# Mutating a nanobody against a Hirschia response regulator receiver protein

The target is a response regulator receiver protein from Hirschia.

Target sequence: MVIDNAQKSRARNPSILVVDDHANISKLVEAYIIKAGLSHIRIQHADCLEIACLKIESDTPDLILLDNLLPPHFDFRQSIKELDGAFSGPIILFSSEIPINIGEEDADQRLAAIISKDDISSKNFIETIQQQISI

Starting nanobody, numbered sequentially along the chain: QVKLEESGGGLVQAGGSLRLSCAASGRTSGIYVVGWFRQTPGKERELVAAIGVRSDLIHYADSVKGRFTISRDNAKSTVYLQMNSLKPEDTAVYYCAARDRSRSKFYWGPGTQVTVSS

Modelled complex:
Amino acid sequence: MVIDNAQKSRARNPSILVVDDHANISKLVEAYIIKAGLSHIRIQHADCLEIACLKIESDTPDLILLDNLLPPHFDFRQSIKELDGAFSGPIILFSSEIPINIGEEDADQRLAAIISKDDISSKNFIETIQQQISI
Amino acid sequence: QVKLEESGGGLVQAGGSLRLSCAASGRTSGIYVVGWFRQTPGKERELVAAIGVRSDLIHYADSVKGRFTISRDNAKSTVYLQMNSLKPEDTAVYYCAARDRSRSKFYWGPGTQVTVSS
Repeated sequence: MVIDNAQKSRARNPSILVVDDHANISKLVEAYIIKAGLSHIRIQHADCLEIACLKIESDTPDLILLDNLLPPHFDFRQSIKELDGAFSGPIILFSSEIPINIGEEDADQRLAAIISKDDISSKNFIETIQQQISI
Repeated sequence: QVKLEESGGGLVQAGGSLRLSCAASGRTSGIYVVGWFRQTPGKERELVAAIGVRSDLIHYADSVKGRFTISRDNAKSTVYLQMNSLKPEDTAVYYCAARDRSRSKFYWGPGTQVTVSS
């Protein structure tokens, strides 16, 4: 009797949580993930850290894409402080504005990668995603 | 510590309404957000709605927008979920959970069953 391994495999579909106060960003991420042939990756969205922490609690993502400007914070380092209490997996800074002094503070070491939103259509974006999820 | 208790679940016909309550007791001063989650057997818990305790934060899952309303009564330390236009796919155990910022900790209620018959 062959056990249905497909049910076990579906319980392991990877997910990305996009933390960005603009909802259209998660829709764009989803569109490019599907275009790259990766439609098995589930895309979740949170428009603030409170909701992000609730979603992490209910369904821990494999990867977080974190915006730099996430009110009331105007620097991703403050957001990382709150997320570190809830999430230990990889965090990618995904932002239109990347701080000039990045790499100079301890909090910057929490980031697995840094991607400009202008590069969302690039192969580097998809390759970076795949690198973090497969690990 | 914080103790959460849900009430108001039950059996209802499709199209009907239920109101769930989540009463909090204990050291609630650090609680800043409360969420309603639901879970069907074999699936992960889904965040349904959330409300800030001292903020204007209100959030709904796309699947319940326009049908469910979350509210709070801070004097009673209670959060409510008004569920209207219920569908069979809303059938689940509903849990409330609260997050304490100072402890970075979630507190969960034991859950209440909601069953929507077609």

Every structure here is computed, and every reported effect comes from a model's assessment of the interface, not from a measurement.

## L57Y

Is L57Y harmful or helpful? Very harmful, the prediction suggests. Leu57, in the nanobody's CDR2, rests against the target's Glu50 and Ile51. With tyrosine there, the model cannot place the nanobody reliably. The larger ring may not fit, but there are no dependable new contacts to confirm that.

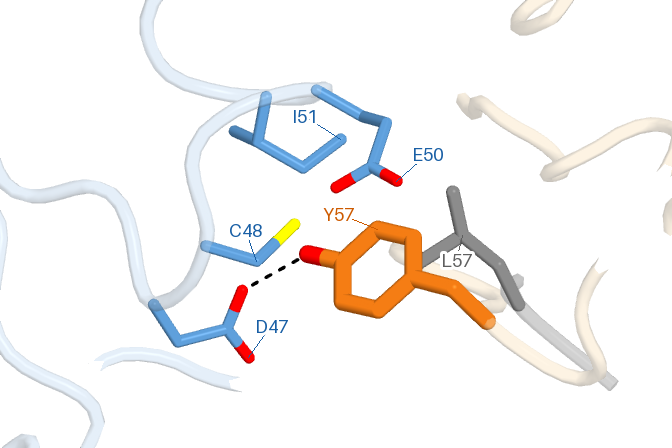
L57Y near the target's Asp47, Cys48, Glu50 and Ile51, with the old side chain gray, the new one orange and target residues blue. In every panel, a dashed line is a polar contact in that particular model; the description keeps to bonds found in a majority of the models.

## S104G + F106Y

What does S104G + F106Y do to binding? It is predicted to impair it. In CDR3, position 104 only grazes the target's Gly85, as either serine or glycine. Phe106 lies against the target's Cys53, Leu54 and Glu57, whereas tyrosine adds a hydrogen bond to the Cys53 backbone and loses Leu54. That may be a poor trade, though either mutation could be responsible.

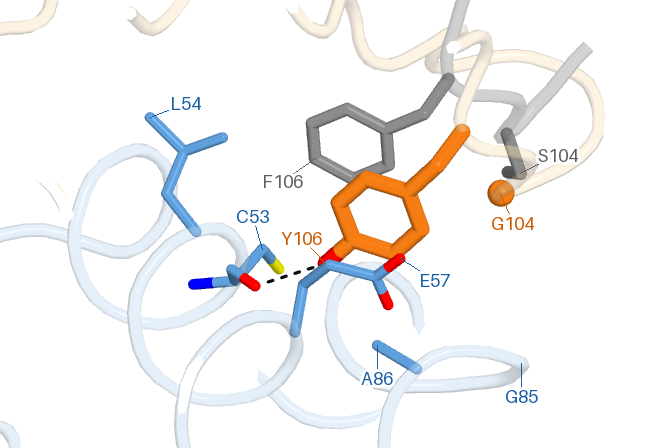
S104G and F106Y beside the target's Cys53, Leu54, Glu57 and Gly85.

## Y32T + F106Y

Does Y32T + F106Y compromise recognition of the target? Yes, the modelled recognition suffers. In CDR1, Thr32 hydrogen-bonds to the target's Glu50, which Tyr32 leaned on, and the nanobody's Arg99 gains a salt bridge to the same glutamate. Tyr106 again bonds to the target's Cys53 backbone, this time keeping Leu54. These apparent gains leave the decline unexplained.

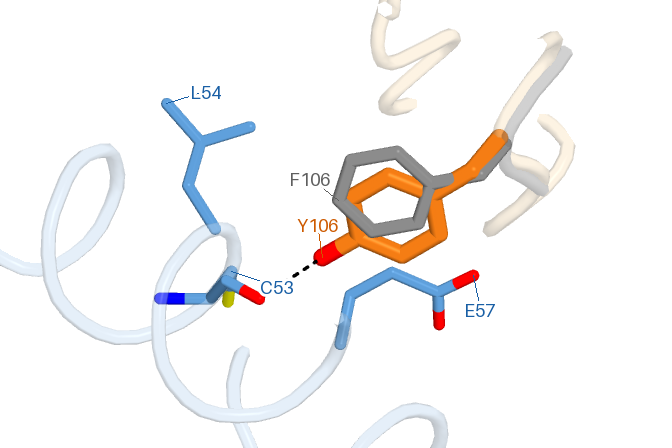
F106Y with the target's Cys53, Leu54 and Glu57.

## R99S + S104G

Would one expect R99S + S104G to bind less well than the best design so far? Yes, far weaker binding is expected, and no trustworthy pose emerges. Arg99, in CDR3, had touched the target's Cys53. Serine removes its reach and charge, while glycine at 104 may loosen the loop. The two effects cannot be separated.

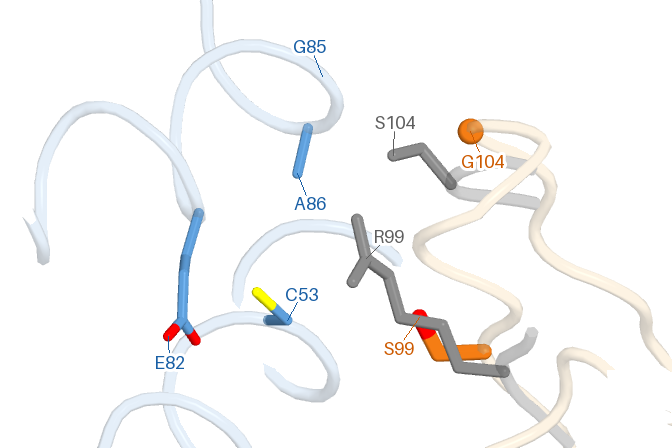
R99S and S104G near the target's Cys53, Glu82, Gly85 and Ala86.

## H59T + F106I

Is H59T + F106I a help or a hindrance? A major hindrance, by prediction. His59 in CDR2 sits against the target's Ile51, and Phe106 covers the target's Cys53, Leu54 and Glu57. Both rings give way to smaller, branched side chains, and the model finds no convincing arrangement. This candidate alone cannot say which mutation matters.

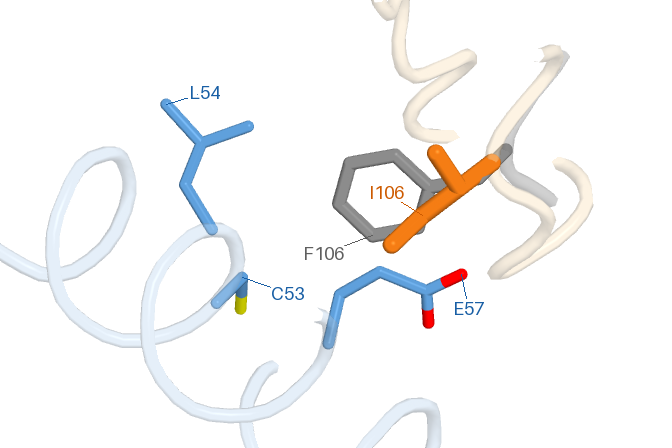
F106I, laid onto the earlier design's pose, with the target's Cys53, Leu54 and Glu57.

## F106I

How does F106I alone affect binding? Predicted binding falls sharply, again without a reliable pose, so this mutation is enough to account for the previous result. Isoleucine is hydrophobic like phenylalanine, but it branches close to the backbone, a shape that may sit badly against the target's helix at Cys53, Leu54 and Glu57.

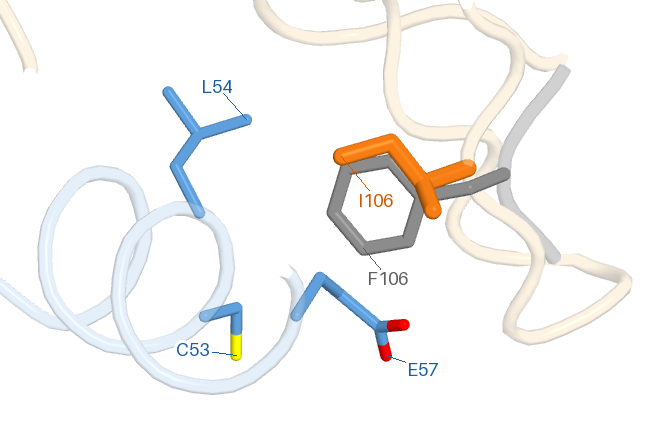
F106I facing the target's Cys53, Leu54 and Glu57.

## R99H

Does R99H compromise recognition? No, computed recognition is about the same. Histidine keeps the contact that Arg99 makes with the target's Cys53, which suggests that a full positive charge is dispensable here at this stage. The starting nanobody remains the best design so far.

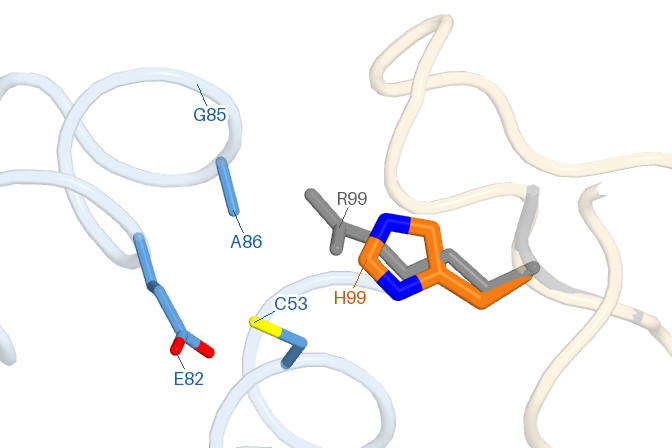
R99H near the target's Cys53, Glu82, Gly85 and Ala86.

## S104K + F106N

Should S104K + F106N bind less well than the best design so far? No, better binding is anticipated, and both mutations are carried forward.

Where Ser104 hardly met the target, the longer lysine lies against Gly85 and hydrogen-bonds to the backbone of Asp84. Asn106 replaces the phenylalanine's broad packing with hydrogen bonds to the target's Glu57 and Leu54 backbone. In the framework, Leu47 moves from the target's Leu54 to Ile51, and Trp108 stops packing against Glu57. A compact amide plausibly suits this partly polar surface, but the credit belongs to the pair.

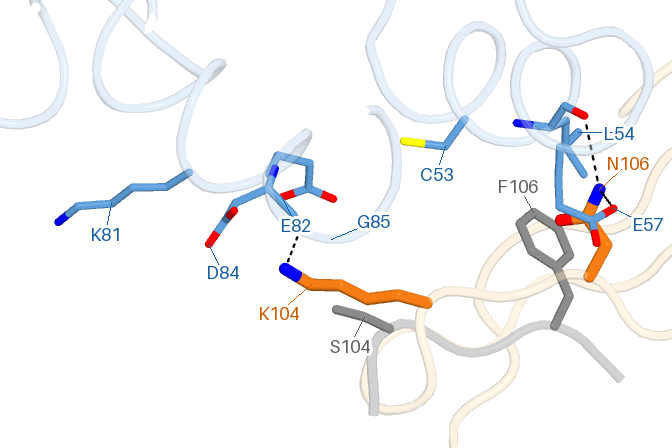
S104K and F106N with the target's Cys53, Leu54, Glu57, Asp84 and Gly85.

## R99M + N106Y

Is R99M + N106Y harmful or helpful? Harmful, according to the model. Methionine at 99 leaves the target's Cys53 for Glu50 and Leu54. Tyr106 bonds to the Cys53 backbone but gives up the asparagine's hydrogen bonds to Leu54 and Glu57, and several other contacts rearrange. Losing the Glu57 bond may matter, although Met99 could contribute. Tyrosine at 106 has declined with each partner mutation so far.

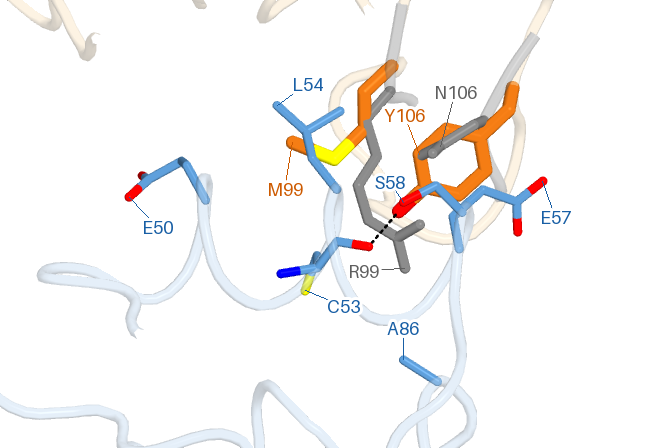
R99M and N106Y among the target's Glu50, Cys53, Leu54 and Glu57.

## Y32F

What does Y32F do to binding? It weakens it in the prediction. Phenylalanine lacks only the tyrosine's hydroxyl and still rests on the target's Glu50, while the nanobody's Lys105 gains contact with the target's Glu57. The contacts offer no clear cause, though a wholly nonpolar ring may be a poorer neighbour for glutamate.

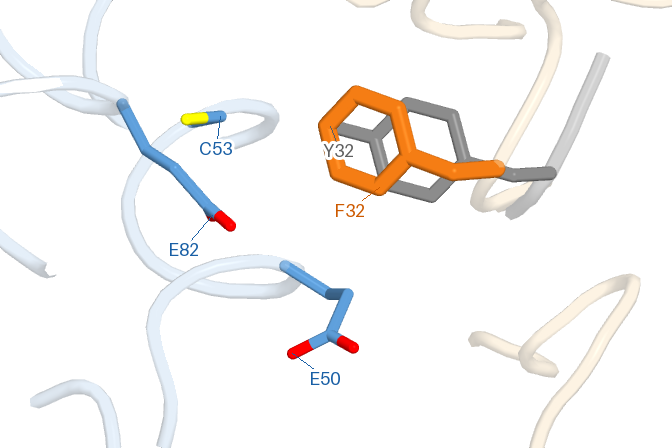
Y32F near the target's Glu50, Cys53 and Glu82.

## R101N

Does R101N compromise recognition? Yes, and the predicted loss is large. Arg101 in CDR3 forms a salt bridge with the target's Glu82, which the shorter, neutral asparagine scarcely reaches. The nanobody's Lys104 also loses its bond to the target's Asp84 backbone, suggesting that the salt bridge helps hold this stretch of loop in place.

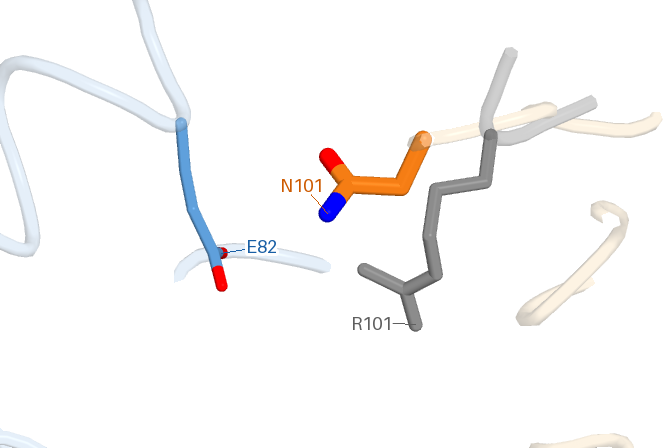
R101N opposite the target's Glu82.

## G35F + N106W

Would one anticipate weaker binding from G35F + N106W? Yes, much weaker binding is predicted, with no credible pose. Gly35 in CDR1 just brushes the target's Leu54, and Asn106 bonds to that residue's backbone and to Glu57. Large rings at both positions may crowd the same helix, and either could be the cause.

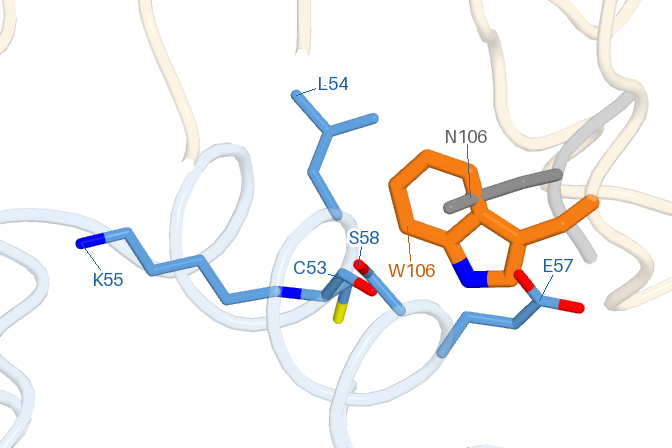
N106W, laid onto the earlier design's pose, beside the target's Cys53, Leu54, Lys55, Glu57 and Ser58.

## H59T

Is H59T on its own harmful or helpful? Helpful, the model indicates, and it joins the best design so far. Histidine lay against the target's Ile51, whereas threonine meets Asp47, and the pose shifts. The nanobody's Val33 moves from the target's Leu54 to Cys48 and Ile51, Phe37 swaps the target's Ser58 for Lys55, and Tyr32 eases off Glu50.

The smaller side chain may let the nanobody settle differently. Its earlier appearance, alongside the damaging F106I and on another background, gave no sign of this benefit.

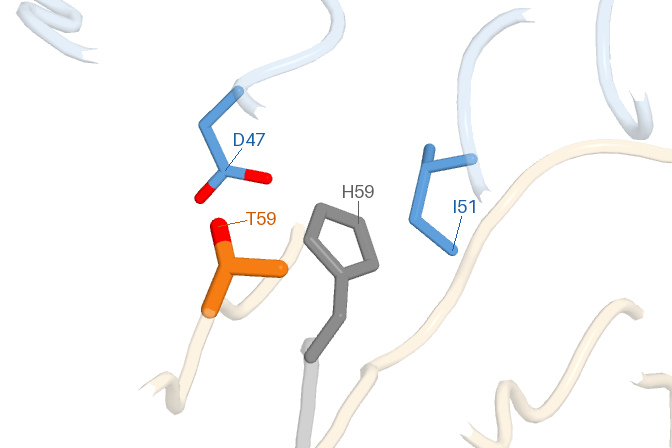
H59T with the target's Asp47 and Ile51.

## Y32K + T59V

What does Y32K + T59V do to binding? It enhances predicted binding, and both mutations are kept. Lys32, like the tyrosine before it, only skims the target's Glu50, and Val59 keeps the threonine's contact with Asp47.

The visible changes lie elsewhere. Arg99 gains a salt bridge to the target's Glu82 and Arg101 a hydrogen bond to His73, while the nanobody's Val33 and Leu47 release the target's Ile51, and Val33 also leaves Cys48. Extra positive charge may suit this acidic area, but neither mutation is tested alone.

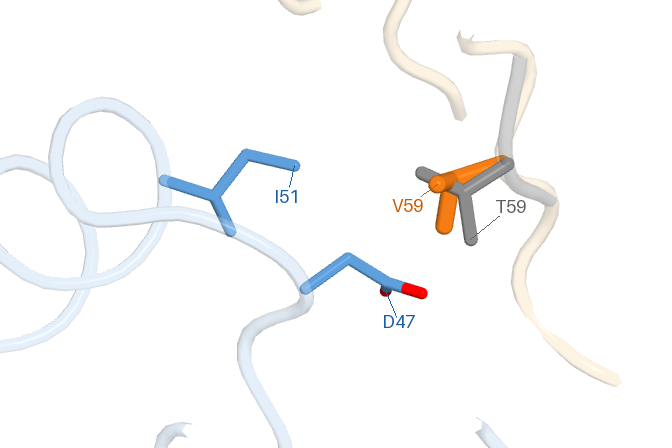
T59V with the target's Asp47 and Ile51.

## V33I + V59T

Does V33I + V59T compromise recognition? Yes, computed recognition declines. Val33 in CDR1 touches the target's Glu50, and isoleucine extends that to Cys48 and Ile51. The nanobody's Leu47 also regains the target's Ile51, but Thr59 keeps only a faint contact with Asp47. Added packing brings no net benefit here, and either mutation could explain the loss.

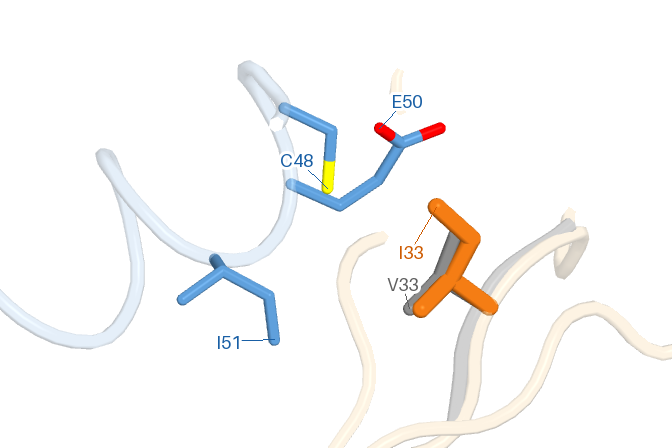
V33I with the target's Cys48, Glu50 and Ile51.

## The resulting design

The best design overall carries Y32K + H59V + S104K + F106N. Its predicted binding is far better than that of the starting nanobody, and its interface is modelled with confidence.

Final sequence: QVKLEESGGGLVQAGGSLRLSCAASGRTSGIKVVGWFRQTPGKERELVAAIGVRSDLIVYADSVKGRFTISRDNAKSTVYLQMNSLKPEDTAVYYCAARDRSRKKNYWGPGTQVTVSS

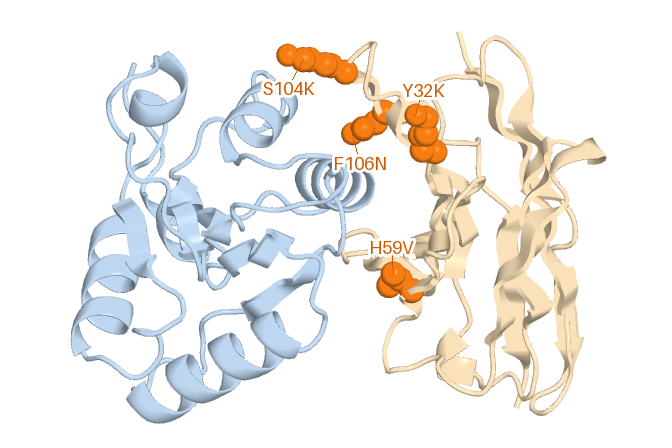
The whole final complex, with the target pale blue, the nanobody pale orange and side chains that differ from the start as orange spheres.

## What this target wants from a binder

The predictions favor long, positive CDR3 side chains facing the target's Glu50 and Glu82. Arg101 has the strongest support and ends up forming salt bridges with both. Arg99 also pairs with the target's Glu82, though histidine was tolerated earlier, and Lys104 reaches the target's backbone, finally at Lys81.

Along the target's helix, they favor a compact polar residue at 106, where asparagine finally bonds to Glu57 and the Cys53 backbone. The nanobody's Phe37, Leu47, Ala97 and Trp108 supply nonpolar packing around the target's Leu54 and Lys55, with Trp108 also bonding to Glu57. Position 59 does best with a small, branched side chain beside the target's Asp47, and the best design has lysine at 32.

The predictions disfavor tyrosine at 57, phenylalanine at 32, isoleucine at 106 and asparagine at 101. Tyrosine or tryptophan at 106, phenylalanine at 35, isoleucine at 33, glycine at 104 and serine or methionine at 99 are also suspect, though each appeared only in combination.